Student: The target is the photosynthetic reaction center cytochrome c subunit: MTTRFLVASLLVLFATGAISETPKENPKVTELLASIKGKENLPAGEVFKNVKLLKDVPAARLLRIMDMGYSRALGVDCDHCHVEDRWEADEKRPKLAAREMMNMTGQINDMLVKMQNIDNTEPAVNCTTCHRGYVKPALQMK

The starting nanobody, numbered sequentially, is: DVQLVESGGGLVQPGGSLRLSCAASESILVIATMAWYRQGPGEQRELVAVITFNGVAKYADSVKGRFTISRDNAKNMVYLLMSNLRPEDTAVYYCNRLGSDPWGQGTQVTVSS

Tutor: All structures and binding outcomes here are computer predictions, not measurements.

Student: Binder Thr52 hydrogen-bonds to target Asp110 and touches Asn109 and Val113; binder Lys58 also meets Val113. What do threonine 52 to tyrosine and lysine 58 to isoleucine do to binding?

Tutor: Predicted binding suffers, so the starting design stays. The variant has no reliable placement on the target. Tyrosine may be too bulky here, though isoleucine could contribute.

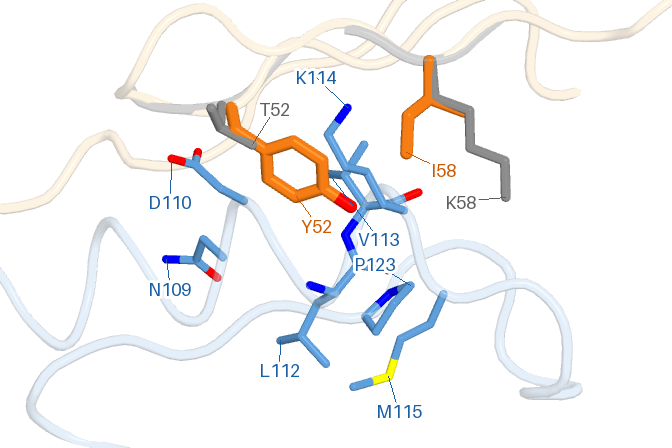
Threonine 52 to tyrosine and lysine 58 to isoleucine, overlaid on the earlier pose near target Asp110 and Val113, with old side chains gray, new ones orange and target residues blue. Each close-up shows one of several predicted models, with close polar atoms joined by dashes; the discussion ignores those that don't recur across predictions.

Student: Leu29 has no lasting contact, Ile31 touches target Ile65, and Leu98 touches target Glu122 and Ala124. With leucine 29 to aspartate, isoleucine 31 to leucine and leucine 98 to histidine, does binding go down?

Tutor: No, it is predicted to rise, and all three carry forward. Asp29 grazes target Arg61 and Asn126, Leu31 meets Thr105, and the His98 backbone bonds to Glu122. Binder Ile28 and Val30 gain contacts with target Met68 and Ile65, suggesting that the CDR1 loop settles better.

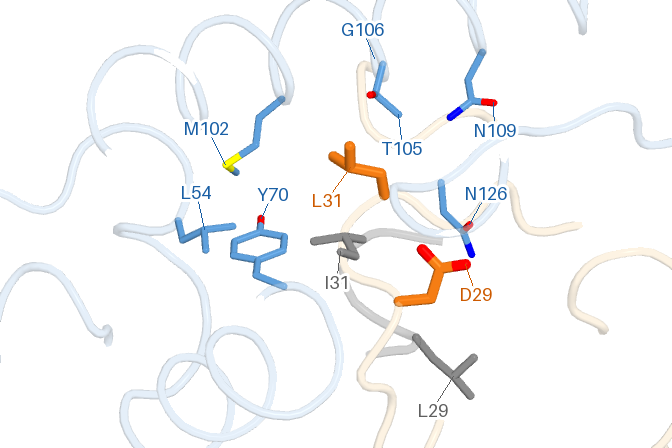
Isoleucine 31 to leucine and leucine 29 to aspartate, near target Thr105 and Asn126.

Student: Thr33 in CDR1 skims target Asn109, Val113 and Ala124, while Ala57 in CDR2 skims Val113. Do threonine 33 to valine and alanine 57 to threonine help, hurt or neither?

Tutor: They help in the prediction, and both are kept. Val33 nestles against target Asn109 and Ala124, whereas Thr57 has no consistent partner. Trading a hydroxyl for a methyl at 33 plausibly improves packing.

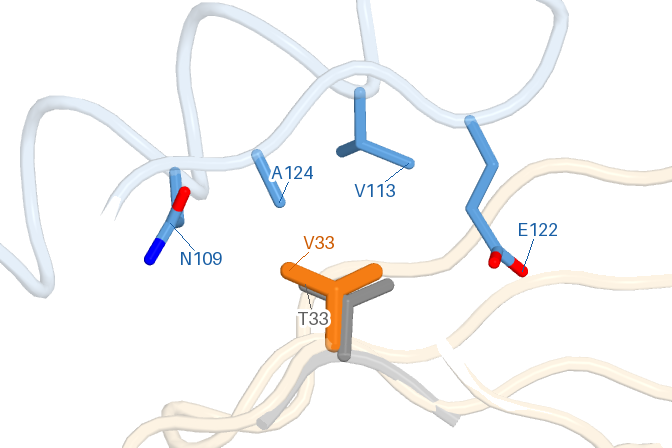
Threonine 33 to valine, near target Asn109 and Ala124.

Student: Asp29 now hydrogen-bonds to target Asn126, and Val30 touches target Leu54 and Ile65. Do aspartate 29 to serine and valine 30 to methionine enhance affinity over the best design so far?

Tutor: No, predicted affinity is greatly diminished, and no convincing pose emerges. Serine may not reach Asn126, and methionine may crowd the hydrophobic patch.

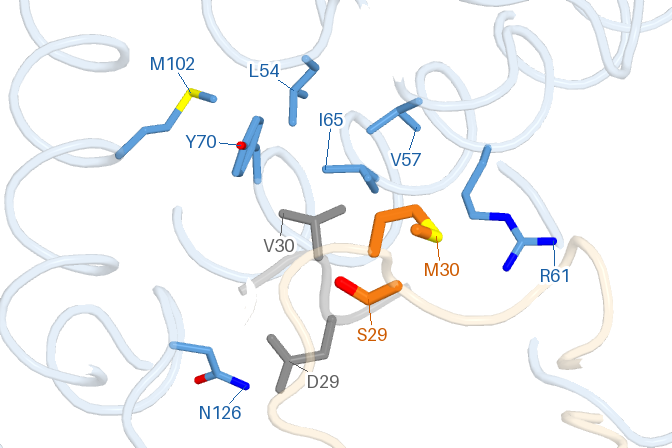
Valine 30 to methionine and aspartate 29 to serine, near target Leu54, Ile65 and Asn126.

Student: Glu26 brushes target Arg64, and Ile28 touches target Met68. How would you categorise glutamate 26 to tryptophan with isoleucine 28 to tryptophan?

Tutor: As affinity-enhancing in the model, so both stay. Trp26 only brushes target Arg61, but Trp28 lies against Met68, where its broad ring may bury more surface. Binder Lys58 and Asn76 also gain hydrogen bonds, to the target's Thr121 backbone and Arg61 respectively.

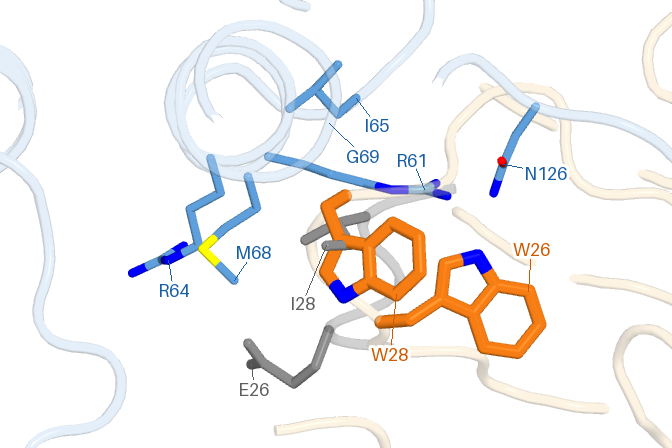
Isoleucine 28 to tryptophan and glutamate 26 to tryptophan, near target Arg61 and Met68.

Student: Trp28 has that Met68 contact, and Lys58 holds target Val113 and Thr121. Would a variant with tryptophan 28 to glutamine and lysine 58 to threonine outcompete the best design so far?

Tutor: No, it is expected to lose. Gln28 still touches target Met68 and Thr58 still touches Val113, but the Thr121 bond disappears. Shorter reach at 58 or less hydrophobic surface at 28 could be responsible.

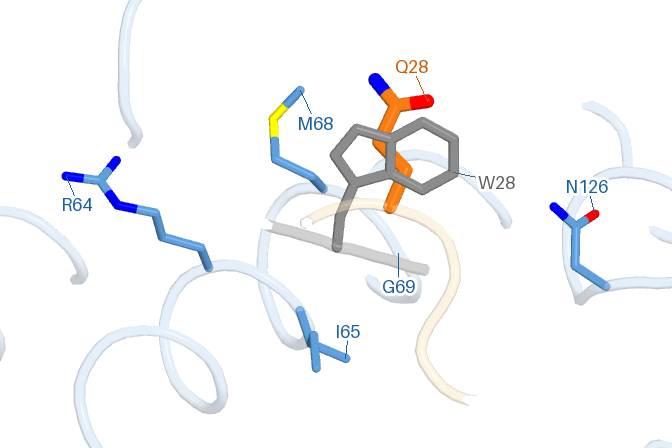
Tryptophan 28 to glutamine, near target Met68.

Student: Lys58 keeps those partners, and His98 in CDR3 touches target Ala124. What is the effect of lysine 58 to arginine with histidine 98 to isoleucine?

Tutor: Predicted binding is essentially unaltered, and neither is adopted. Arg58 bonds to the target's Val113 and Thr121 backbones, and Ile98 meets Glu122, but binder Asn76 loses its bond to Arg61. Gains and losses may cancel.

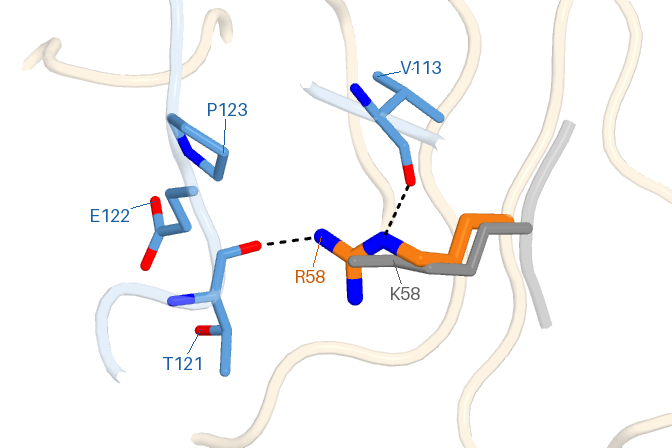
Lysine 58 to arginine, near target Val113 and Thr121.

Student: Asp29 rests against target Asn126, and Val30 against Leu54 and Ile65. If I introduce aspartate 29 to leucine and valine 30 to phenylalanine, does binding drop?

Tutor: Yes, sharply, in the prediction. Phe30 additionally reaches target Tyr70, but Leu29 finds no stable partner, and binder Leu31 and Lys58 lose contacts with target Met102 and Thr121. Losing aspartate or accommodating the ring may shift the loop.

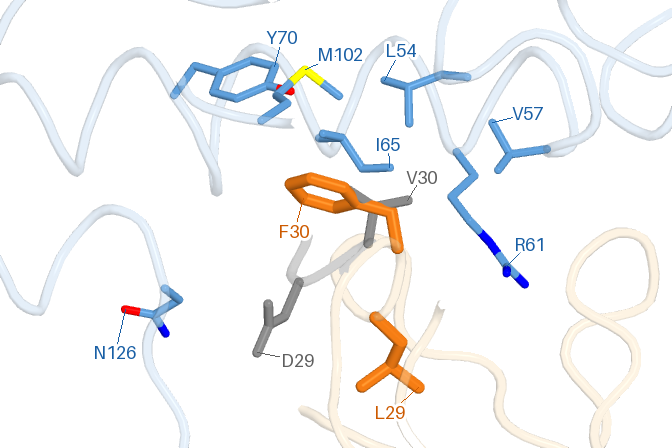
Valine 30 to phenylalanine and aspartate 29 to leucine, near target Ile65, Tyr70 and Asn126.

Student: Again Asp29 meets target Asn126, and Lys58 meets Val113 and Thr121. How do you rate aspartate 29 to serine with lysine 58 to arginine?

Tutor: It hurts predicted binding badly. Ser29 makes no lasting contact, binder Trp28 leaves target Met68, and Arg58 bonds to the Met115 backbone instead of Thr121. Arginine was tolerated in another pairing, so losing Asp29 is the likelier cause.

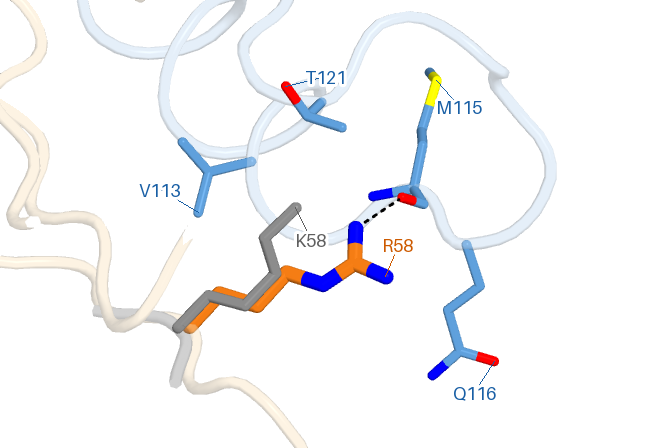
Lysine 58 to arginine, near target Val113 and Met115.

Student: Val30 touches target Leu54 and Ile65, while Phe53 in CDR2 hardly reaches target Leu53. Do valine 30 to proline and phenylalanine 53 to serine enhance affinity?

Tutor: Yes, computed affinity is enhanced, and both carry forward. Pro30 keeps valine's partners, and Ser53 grazes target Gly106. Binder Tyr37 gains a hydrogen bond to target Thr121, and binder Val50 meets Glu122. Proline may steady CDR1, or removing the phenyl ring may allow closer seating.

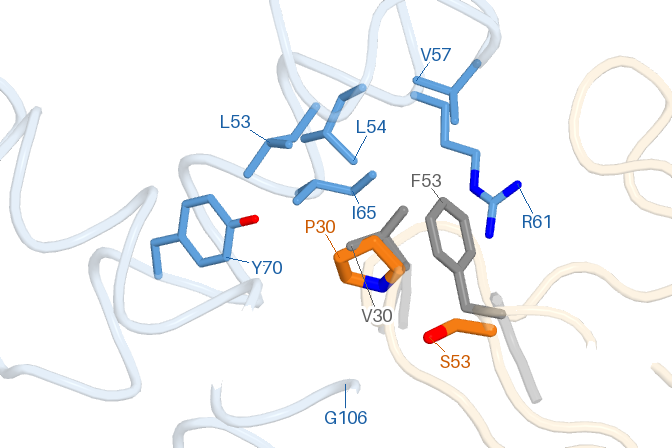
Valine 30 to proline and phenylalanine 53 to serine, near target Leu54, Ile65 and Gly106.

Student: Trp28 covers target Met68, and Pro30 touches Leu54 and Ile65. Where do tryptophan 28 to isoleucine and proline 30 to valine fall?

Tutor: They are predicted to be strongly affinity-reducing. Ile28 loses target Met68, Val30 keeps only Leu54, and the bonds from binder Asp29 to Asn126 and binder Tyr37 to Thr121 vanish. Both residues served in earlier designs, so their fit probably depends on their surroundings.

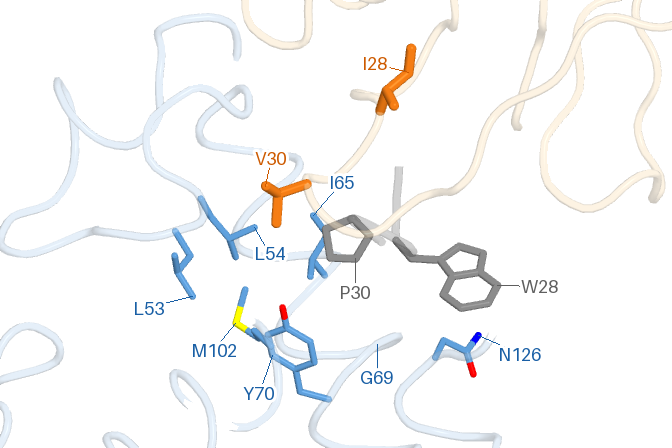
Proline 30 to valine and tryptophan 28 to isoleucine, near target Leu54 and Ile65.

Student: Thr52 bonds to target Asp110 and touches Val113; the Gly99 backbone bonds to target Glu122. Would threonine 52 to glycine with glycine 99 to alanine outcompete the best design so far?

Tutor: No, the model has it losing by a wide margin. Ala99 preserves its backbone bond, but Gly52 only skims target Asp110 and Val113. Losing threonine's hydroxyl and packing is the likelier explanation.

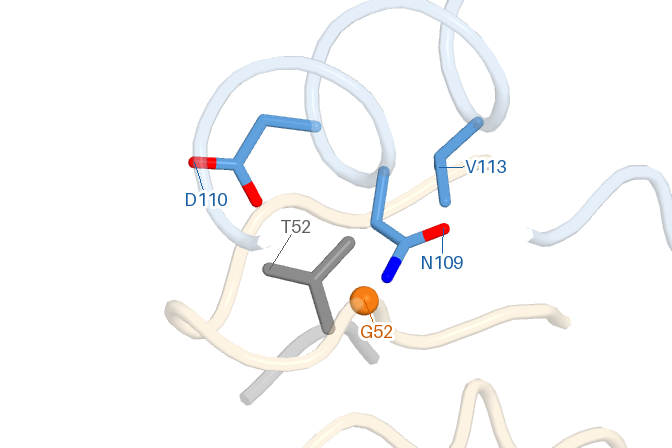
Threonine 52 to glycine, near target Asp110 and Val113.

Student: Trp26 brushes target Arg61, and Thr52 holds Asp110 and Val113. How do tryptophan 26 to arginine and threonine 52 to arginine affect binding?

Tutor: Predicted binding suffers greatly, with no dependable pose. Despite the target's acidic Asp110, arginine may be too long for 52, and Arg26 could repel target Arg61.

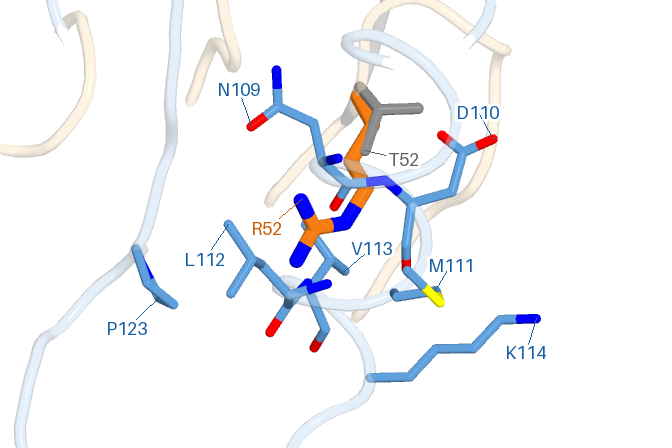
Threonine 52 to arginine, overlaid on the earlier pose near target Asp110 and Val113.

Student: The Ser27 backbone bonds to target Arg61, and Leu31 touches target Thr105. With serine 27 to tyrosine and leucine 31 to asparagine, does binding go down?

Tutor: No, it is predicted to hold steady, and neither is kept. Tyr27 just grazes target Arg61, while Asn31 bonds to the Met102 backbone and, through its own backbone, to Asn109. These may offset the bonds lost by binder Asp29 and Tyr37.

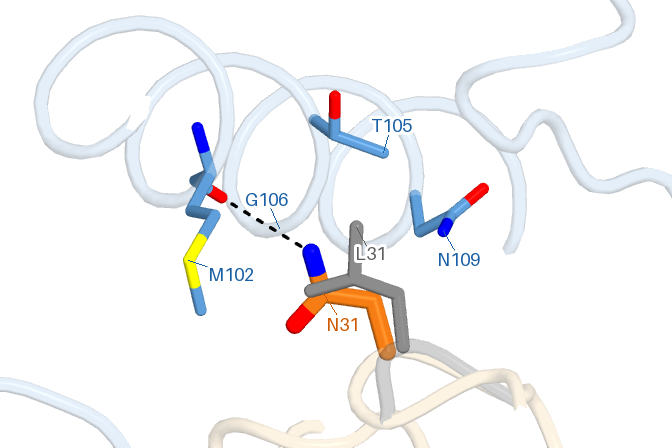
Leucine 31 to asparagine, near target Met102 and Asn109.

Student: Ser27 and Leu31 have those same partners, and Val56 in CDR2 lies against target Asp110 and Lys114. Do serine 27 to aspartate, leucine 31 to tyrosine and valine 56 to aspartate help or hurt?

Tutor: They hurt severely in the prediction. Asp27 gains a salt bridge with target Arg64, and Tyr31 touches Thr105 and Asn126. However, Asp56 sits close to target Asp110, and binder Pro30, Val33 and Tyr37 each lose a contact. Charge repulsion or tyrosine's bulk probably outweighs the bridge.

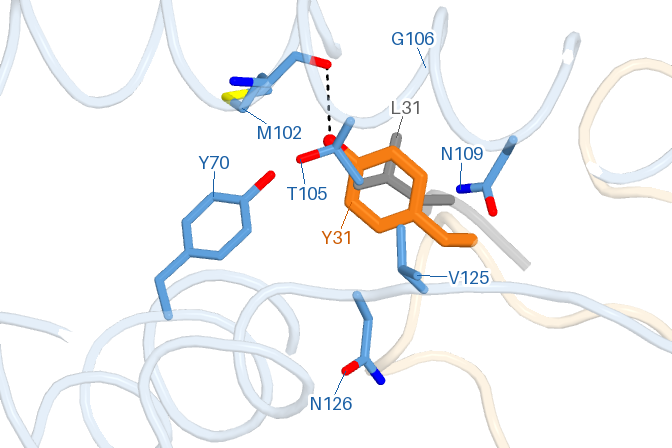
Leucine 31 to tyrosine, near target Thr105 and Asn126.

Student: With Leu31 on target Thr105 and Val56 on Asp110 and Lys114, do leucine 31 to tyrosine and valine 56 to aspartate alone enhance affinity?

Tutor: No, predicted affinity is far lower, and no credible pose forms. This pair is damaging without Asp27, though the two replacements' shares remain unresolved.

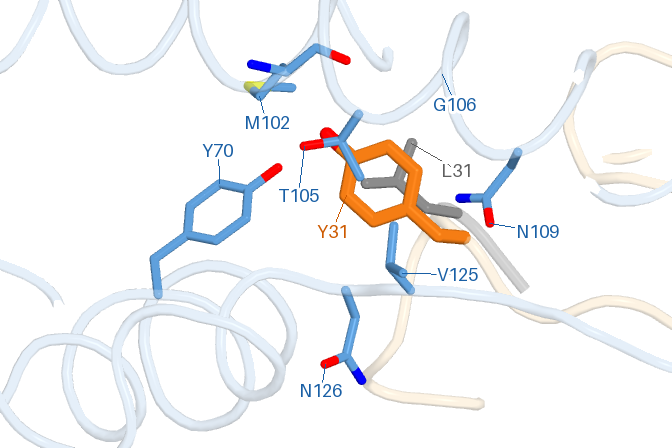
Leucine 31 to tyrosine, near target Thr105 and Asn126.

Student: Which design is best overall?

Tutor: The variant that introduced Pro30 and Ser53, which also carries Trp26, Trp28, Asp29, Leu31, Val33, Thr57 and His98. Its predicted binding is far better than the starting design's, with moderate confidence in the interface: DVQLVESGGGLVQPGGSLRLSCAASWSWDPLAVMAWYRQGPGEQRELVAVITSNGVTKYADSVKGRFTISRDNAKNMVYLLMSNLRPEDTAVYYCNRHGSDPWGQGTQVTVSS

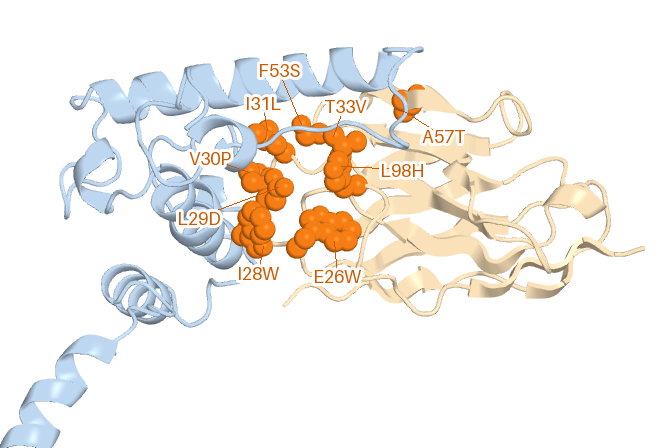
The final complex, with the target pale blue, the binder pale orange and side chains differing from the start as orange spheres.

Student: What does this target want from a binder?

Tutor: In CDR1, the predictions favor a broad aromatic at 28 against target Met68, aspartate at 29 for Asn126, and compact proline at 30 against Leu54 and Ile65. They also favor a medium-sized residue at 31 near target Thr105, and valine at 33 against Asn109 and Ala124.

In CDR2, they favor small hydrogen-bonding residues, Thr52 and Asn54, facing target Asp110, nonpolar Val56 beside it, and a long basic residue at 58 over Val113. Binder Tyr37 and the backbone at 98 and 99 hold target Glu122, while binder Asn76 and the Ser27 backbone hold Arg61.

They disfavor losing Asp29, bulk at 30 or 31, either bulk or glycine at 52, and negative charge at 56. Since replacements always come in groups, each of these preferences is an inference.